Mutating a Minibinder Against Ribosomal Protein bL9

Our target was large ribosomal subunit protein bL9, from an unclassified Candidatus Omnitrophota bacterium.

The target sequence: MATKIILLKDVDNLGKSGDVVSASEGYARNFLFPRGIALSATEQNIKVAEANRKQKTEAMEKEKQEAAKIADAISKISCTIAVEAGKDDKLFGSVTSSDIQKALEAEGINIDKKKVELKDHITQIGIFQIPIKLHQEITANLKLWVVKK

The starting minibinder: DLELMRRLLRRLPDEDEEMRAEVARVLEEMEEFRRRGRGEGGDEASRRVREEFMRKNQALASVIRRRRRERR

Backbone model:
């Protein structure tokens, strides 16, 4: 005999966390409920599951909104790093993610250098757009001037 | 000098829209700085702004020369 349950965790071939699905009564009673993988789909449990899902969604939106504010601030500034360079506009050293983090800090933006997505260190004088991944869905582009000292 | 930068802007290829927009933005900053003068920040602050302006001009000219060489 089948019964309706609310999944608390993702289960392969059954559903994702928060889904209301059917499972055999024995499977639910003897395996899913004791292990905290699911709840019976009572009206009260469904309401609690929906409230928790809504709260989680709202928290995620807040994180996204905070990242968007930082991205907007980054889009409105430019950073300038002065370095020693030779004849071909080639740097004697390089500009790293750490250098970019420090330049952002001087502009009042504090981020972890790991969020600076710099594939290769910058070795030339130039104007660069540096991607800064602030959130899974939000990447800012920093305008960076690398100039000769 | 601003006139040099305007000439360099006209010589950029149309395909390089991001570079053209950035050059235009830098020119606007330079004009604003000239209109305001040095302000009340004293000699040191004015010198730092002037030096940064000169370095940005040099960097931009270098980028434009490099892109023209790459097209040959």
């Amino acid at each position: 005999m089948a019964t309706k349950i609310i999944l608390l965790k993702d289960v392969d071939n059954l559903g994702k966390s928060g889904d209301v699905v059917s499972a055999s009564e024995g499977y639910a009673r003897n395996f899913l409920f004791p292990r905290g993988i699911a709840l019976s789909a009572t009206e009260q449990n469904i309401k609690v599951a929906e409230a928790n899902r809504k709260q989680k969604t709202e928290a995620m939106e807040k994180e996204k909104q905070e990242a968007a504010k930082i991205a907007d601030a980054i889009s409105k500034i430019s950073c300038t790093i002065a370095v020693e360079a030779g004849k071909d506009d080639k740097l004697f050293g390089s500009v790293t993610s750490s250098d970019i983090q420090k330049a952002l800090e001087a502009e009042g933006i504090n981020i972890d250098k790991k969020k600076v997505e710099l594939k290769d260190h910058i070795t030339q004088i130039g104007i660069f757009q540096i991607p800064i991944k602030l959130h899974q869905e939000i990447t800012a582009n920093l305008k960076l001037w690398v100039v000769k000292k | 000098d601003l006139e040099l930068m305007r000439r360099l802007l006209r010589r950029l290829p149309d395909e390089d829209e991001e570079m053209r927009a950035e050059v235009a933005r830098v020119l606007e900053e330079m004009e604003e700085f000239r209109r305001r003068g040095r302000g009340e920040g004293g000699d040191e602050a004015s010198r730092r702004v002037r030096e940064e302006f000169m370095r940005k001009n040099q960097a931009l000219a270098s980028v434009i020369r490099r892109r023209r060489r790459e097209r040959r």

Every structure and outcome here is a prediction from a modeled interface, not a measurement.

The first trial was K56->E, on the binder's third helix, where the lysine lay against the target's T80 and W145. The mutation was likely a setback. The model found no convincing placement for the variant, perhaps because a shorter, acidic side chain covered the tryptophan poorly.

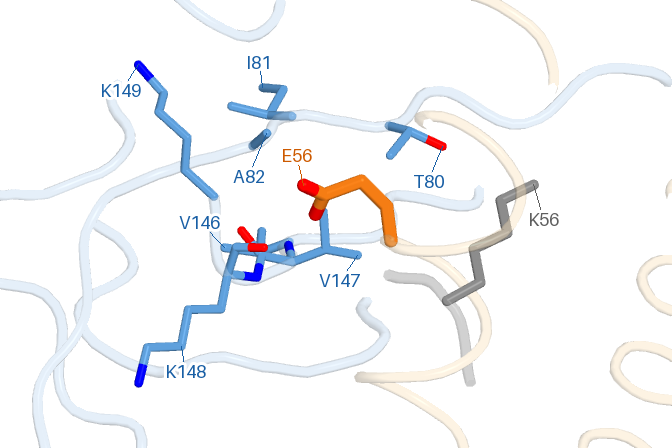
K56->E, overlaid on the earlier pose near T80 and V147, with the old side chain gray, the new one orange and target residues blue. Only one of the repeated predictions is pictured each time, with dashes for its possible hydrogen bonds; the description keeps to bonds found in a majority of the models.

Next we paired R55->E with K56->I. R55 rested on the target's V147 and K149, beside K56 on T80 and W145. The predicted interaction with the target suffered. The pose was again uncertain, and the loss of either long side chain could have been responsible.

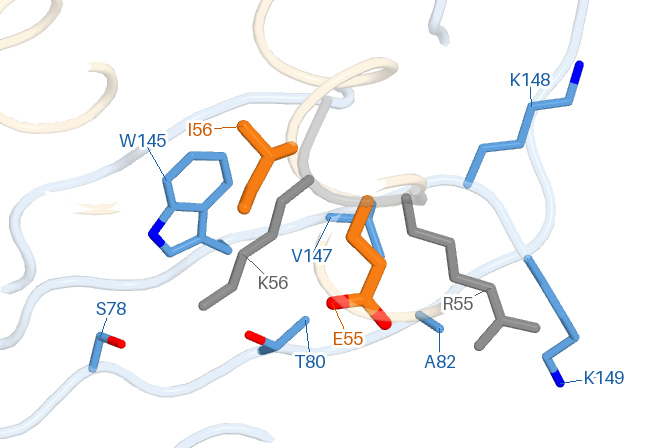
R55->E and K56->I, overlaid on the earlier pose near T80, W145 and V147.

Then came R55->L with V63->I, replacing that arginine on V147 and K149 and a third-helix valine on the target's G126. For predicted binding, the pair was beneficial. L55 kept both partners and I63 reached I127 as well, although binder E22 stopped packing against K143. Removing a positive charge near K149 and enlarging a hydrophobic contact were both plausible reasons. We carried both mutations forward in the running best.

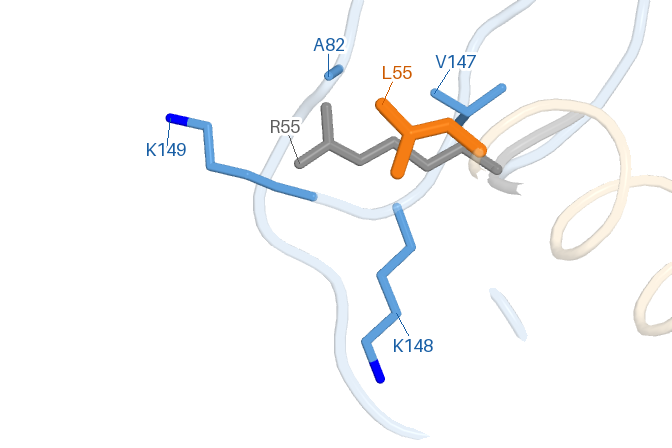
R55->L beside target V147 and K149.

On the second helix, we tried E22->A. The glutamate touched the target's I127 and formed a salt bridge with K143. This form was predicted to perform worse than the running best. Alanine only grazed I127, and the missing charge pair probably added to the cost.

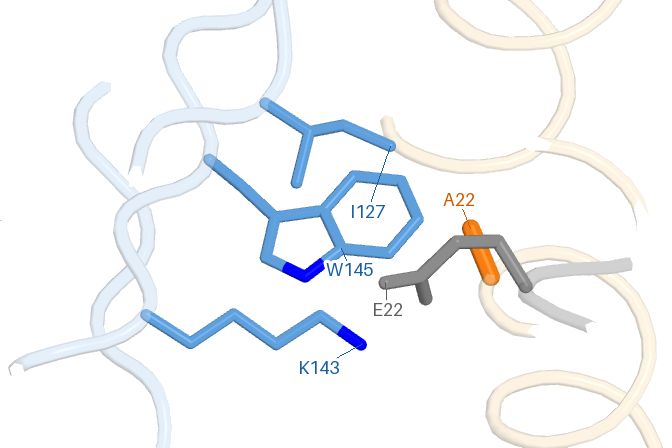
E22->A with target I127, K143 and W145.

R66->Y replaced a third-helix arginine that paired with the target's D89 and leaned on Q124. In models of the complex, the variant bound far less favorably than the running best. It had no reliable pose, presumably because tyrosine could not supply the positive charge that suited D89.

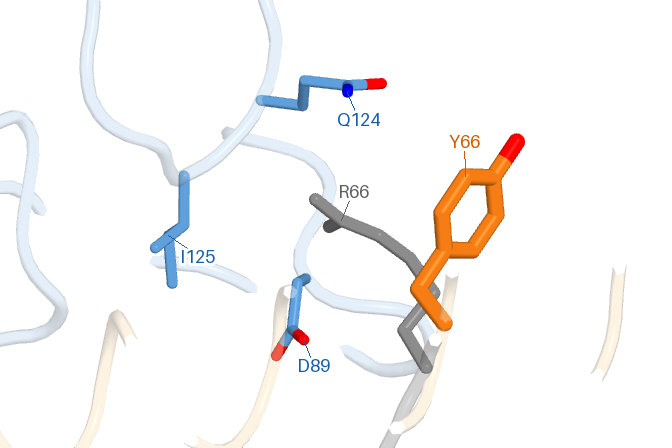
R66->Y near target D89, Q124 and I125.

One turn back, S62->N changed a serine that hydrogen-bonded to the same target aspartate, D89. This was likely a major setback, and the binder's placement became doubtful. Asparagine can also donate hydrogen bonds, so its geometry may have been the problem.

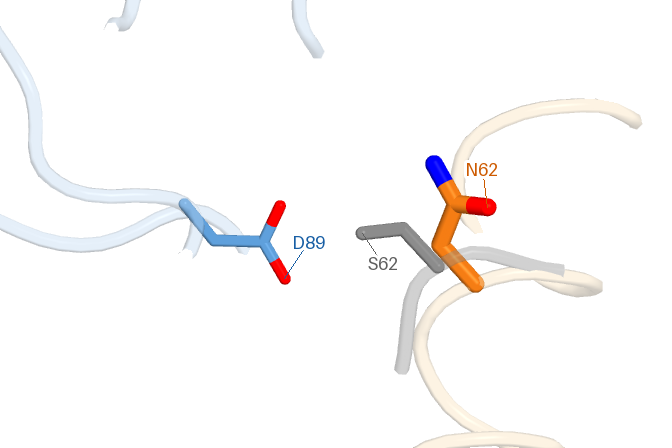
S62->N near target D89.

We then combined E22->A with K56->P, changing the residues that met the target's I127 and K143, and its W145, respectively. The modeled interaction suffered badly, with no dependable pose. The alanine had already been unfavorable alone, and proline probably compounded that by disrupting the third helix.

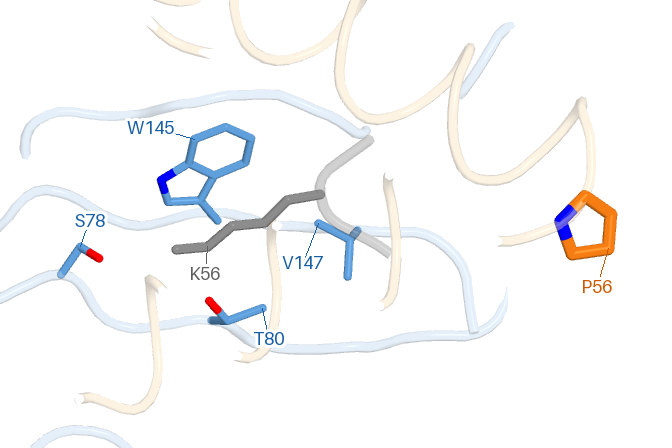
K56->P, overlaid on the earlier pose near T80 and W145.

R66->H revisited the arginine at the target's D89 and Q124. For binding, it was predicted to be strongly detrimental, and no clear pose emerged. Histidine is shorter and mostly uncharged, so, like tyrosine, it probably could not replace the salt bridge.

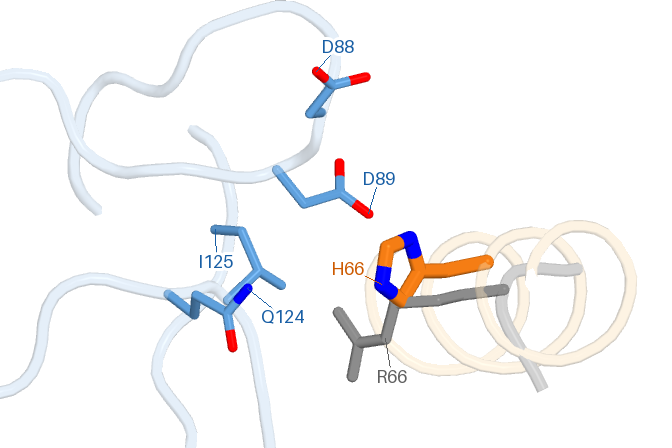
R66->H near target D89 and Q124.

Next were L55->M and K56->R, where the leucine touched the target's V147 and K149 and the lysine touched W145. This form was expected to perform worse than the running best. M55 traded K149 for A82, while R56 kept W145 and added hydrogen bonds to S78 and T80. However, binder E22 left I127 and binder L60 left W145, so lost packing may have outweighed the new bonds.

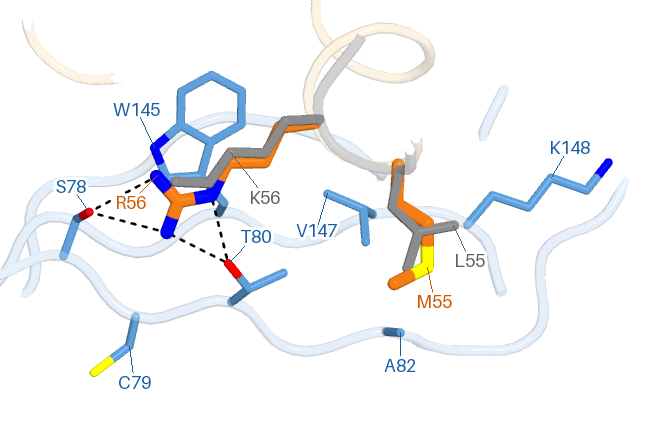
L55->M and K56->R among target S78, T80, A82, W145 and V147.

V26->L and I63->N followed, altering a second-helix valine on the target's W145 and the isoleucine on G126 and I127. In the models, the variant bound much less favorably than the running best and could not be placed reliably. Leucine may have crowded the tryptophan, or polar asparagine may have been a poor match for I127.

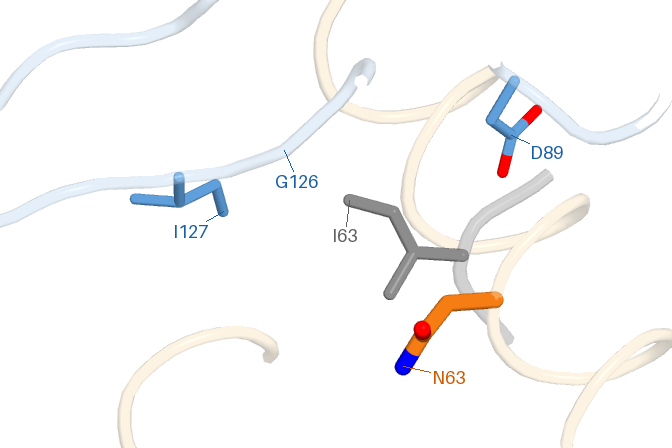
I63->N, overlaid on the earlier pose near G126 and I127.

E52->D shortened a third-helix glutamate that both packed against and hydrogen-bonded to the target's T80. It was likely an improvement. Aspartate kept just the hydrogen bond, and contacts shifted elsewhere. Binder M19 reached I127, while E22 gave up I127 and its salt bridge for a hydrogen bond to S78 and packing on K143. Binder L60 left W145. The shorter side chain may have let the helices settle differently, though these exchanges did not clearly explain the gain. D52 joined the running best.

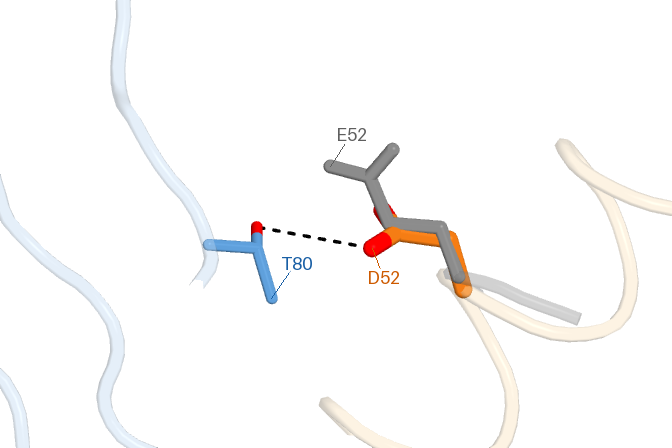
E52->D beside target T80.

R25->E reversed a charge on the second helix. The arginine hydrogen-bonded to the target's S78 and lay against K143, although both carried positive charges. The predicted interaction suffered. E25 did form a salt bridge with K143, as did E22, and the E22 and L60 packing lost in the previous trial returned. But both hydrogen bonds to S78 went, along with M19's contact with I127, and these may have mattered more than matching charges.

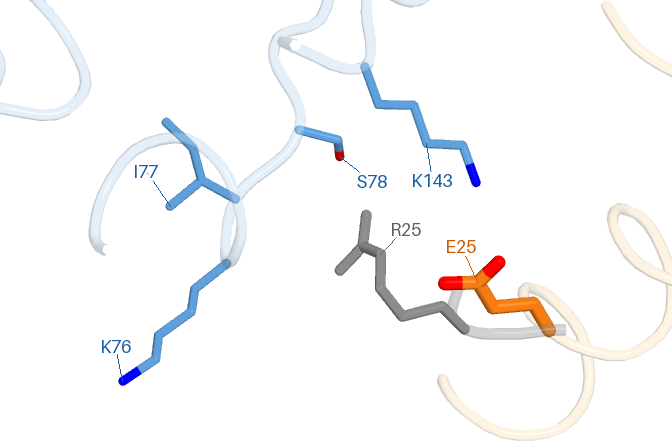
R25->E near target S78 and K143.

We next made L55->V and I63->K, at the binder's contacts with V147 and with G126 and I127. For predicted binding, the pair was severely detrimental, leaving no trustworthy pose. Valine has less reach and favors helices less than leucine, while lysine would bring a charge to a hydrophobic contact. Either could have done the damage.

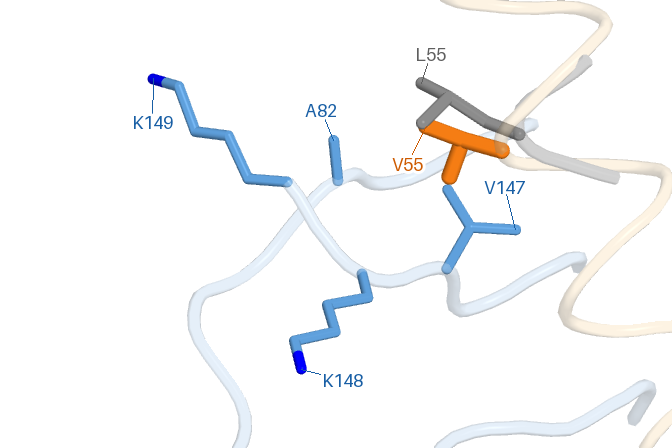
L55->V near target A82 and V147.

E51->R changed a third-helix residue with no consistent contact with the target. This form was predicted to perform on a par with the running best. The arginine found no lasting partner either, which probably explained the indifference to charge. We kept the glutamate.

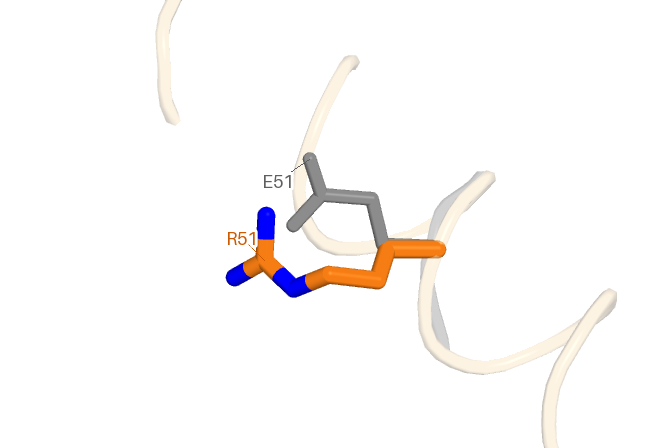
E51->R, with no target residue close enough to draw.

E18->N altered a second-helix glutamate that just brushed the target's Q129. In the modeled complex, the variant bound about as favorably as the running best. Asparagine made fuller contact with Q129, but this apparently counted for little, and we did not keep it.

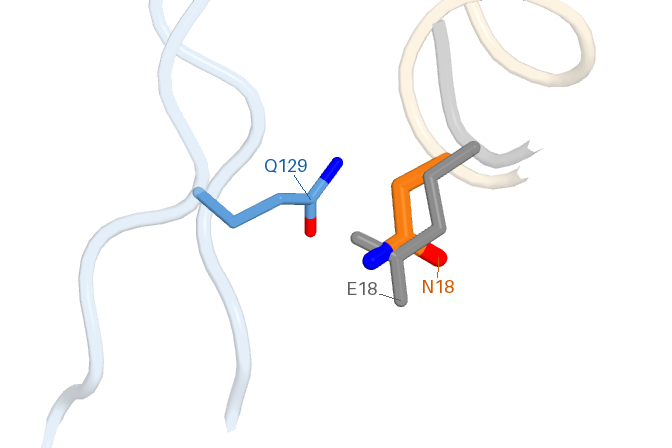
E18->N beside target Q129.

Then we tried Q58->E with R69->K on the third helix. The glutamine skimmed the target's K148, and the arginine formed a salt bridge with D88. The pair was likely a large setback, and the pose became uncertain. Both new charges looked compatible with those neighbors, so the contacts offered no clear explanation.

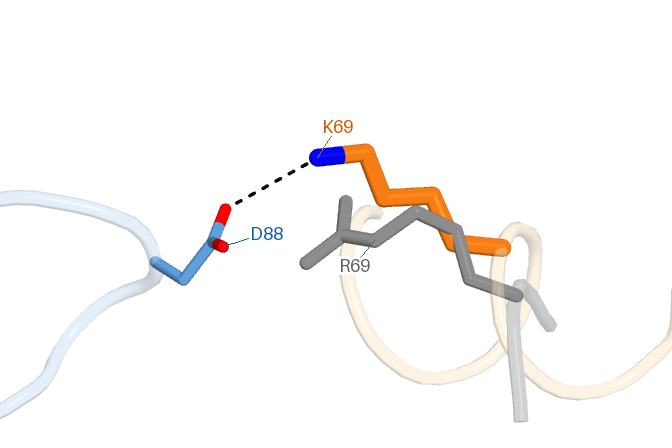
R69->K near target D88.

R25->Y and K56->L replaced the arginine at the target's S78 and K143 and the lysine on W145. The computed interaction suffered greatly, and the model could not settle on a pose. Long, flexible side chains with polar tips may have suited these spots better, though we could not separate the two effects.

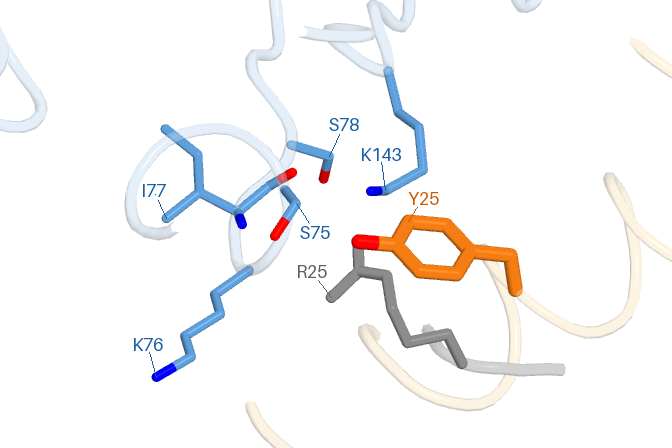
R25->Y, overlaid on the earlier pose near S78 and K143.

V23->I enlarged a second-helix valine that sat against the target's W145. For binding, it was predicted to be detrimental. Isoleucine touched I127 instead, and although binder L60 regained W145, the smaller valine seemed to fit beside that ring better.

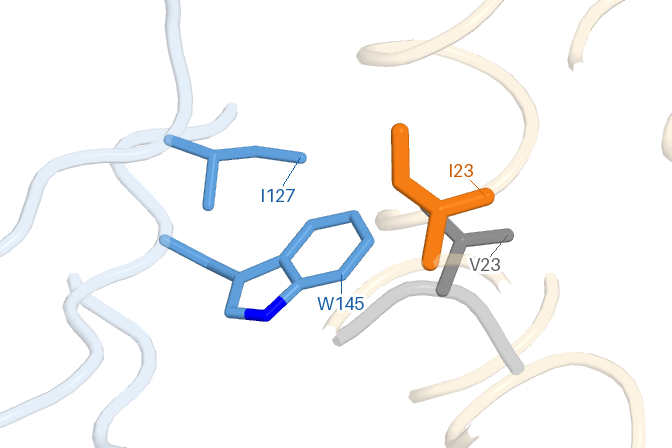
V23->I with target I127 and W145.

S62->R returned to the serine that hydrogen-bonded to the target's D89. This form was predicted to perform better than the running best. Arginine packed against D89, formed a salt bridge with it and hydrogen-bonded to the backbone of G86. It also came near the positive K148, and binder R69 lost its salt bridge to D88. Reach and charge, which asparagine had lacked, probably outweighed those costs. We kept the mutation.

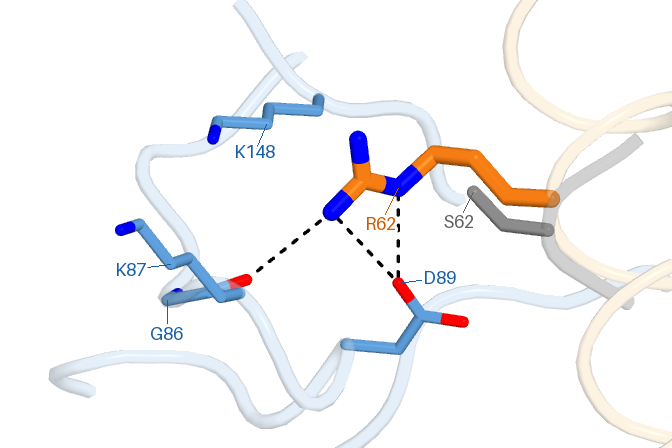
S62->R among target G86, D89 and K148.

That gave us the best design overall, carrying E52->D, R55->L, S62->R and V63->I. It had a confidently modeled interface and was predicted to bind far better than the start.

The final sequence: DLELMRRLLRRLPDEDEEMRAEVARVLEEMEEFRRRGRGEGGDEASRRVREDFMLKNQALARIIRRRRRERR

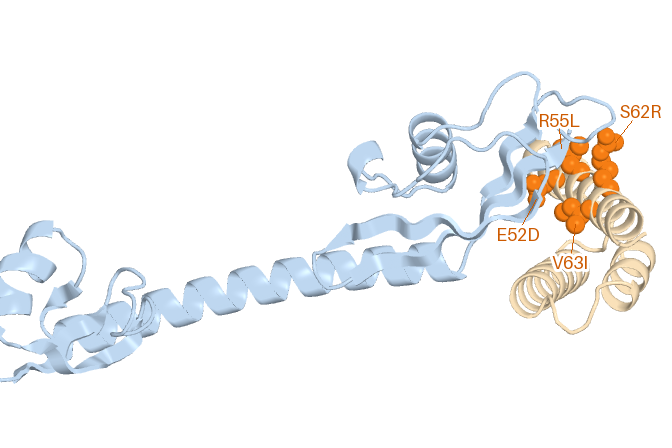
The final complex, with the target pale blue, the binder pale orange and the changed side chains as orange spheres.

So what did this target want? The predictions favored a hydrophobic center on its strands, with binder V23, V26 and the stem of K56 against W145, L55 and A59 on V147, and M19 and I63 on I127. At the target's D89 loop, they favored long, positive side chains, namely arginines at 62 and 66. Along the polar edge, they favored a short acid at 52 for T80, arginine at 25 for S78, and glutamate at 22 beside K143 and W145.

The predictions argued against rings at 66, asparagine at 62, alanine at 22 and isoleucine at 23. Every variant that replaced K56 or put a polar residue at 63 also fared worse, though most carried a second mutation. The changes at 18 and 51 made little difference, and a new salt bridge or hydrogen bond did not ensure better predicted binding when other contacts were lost along the way.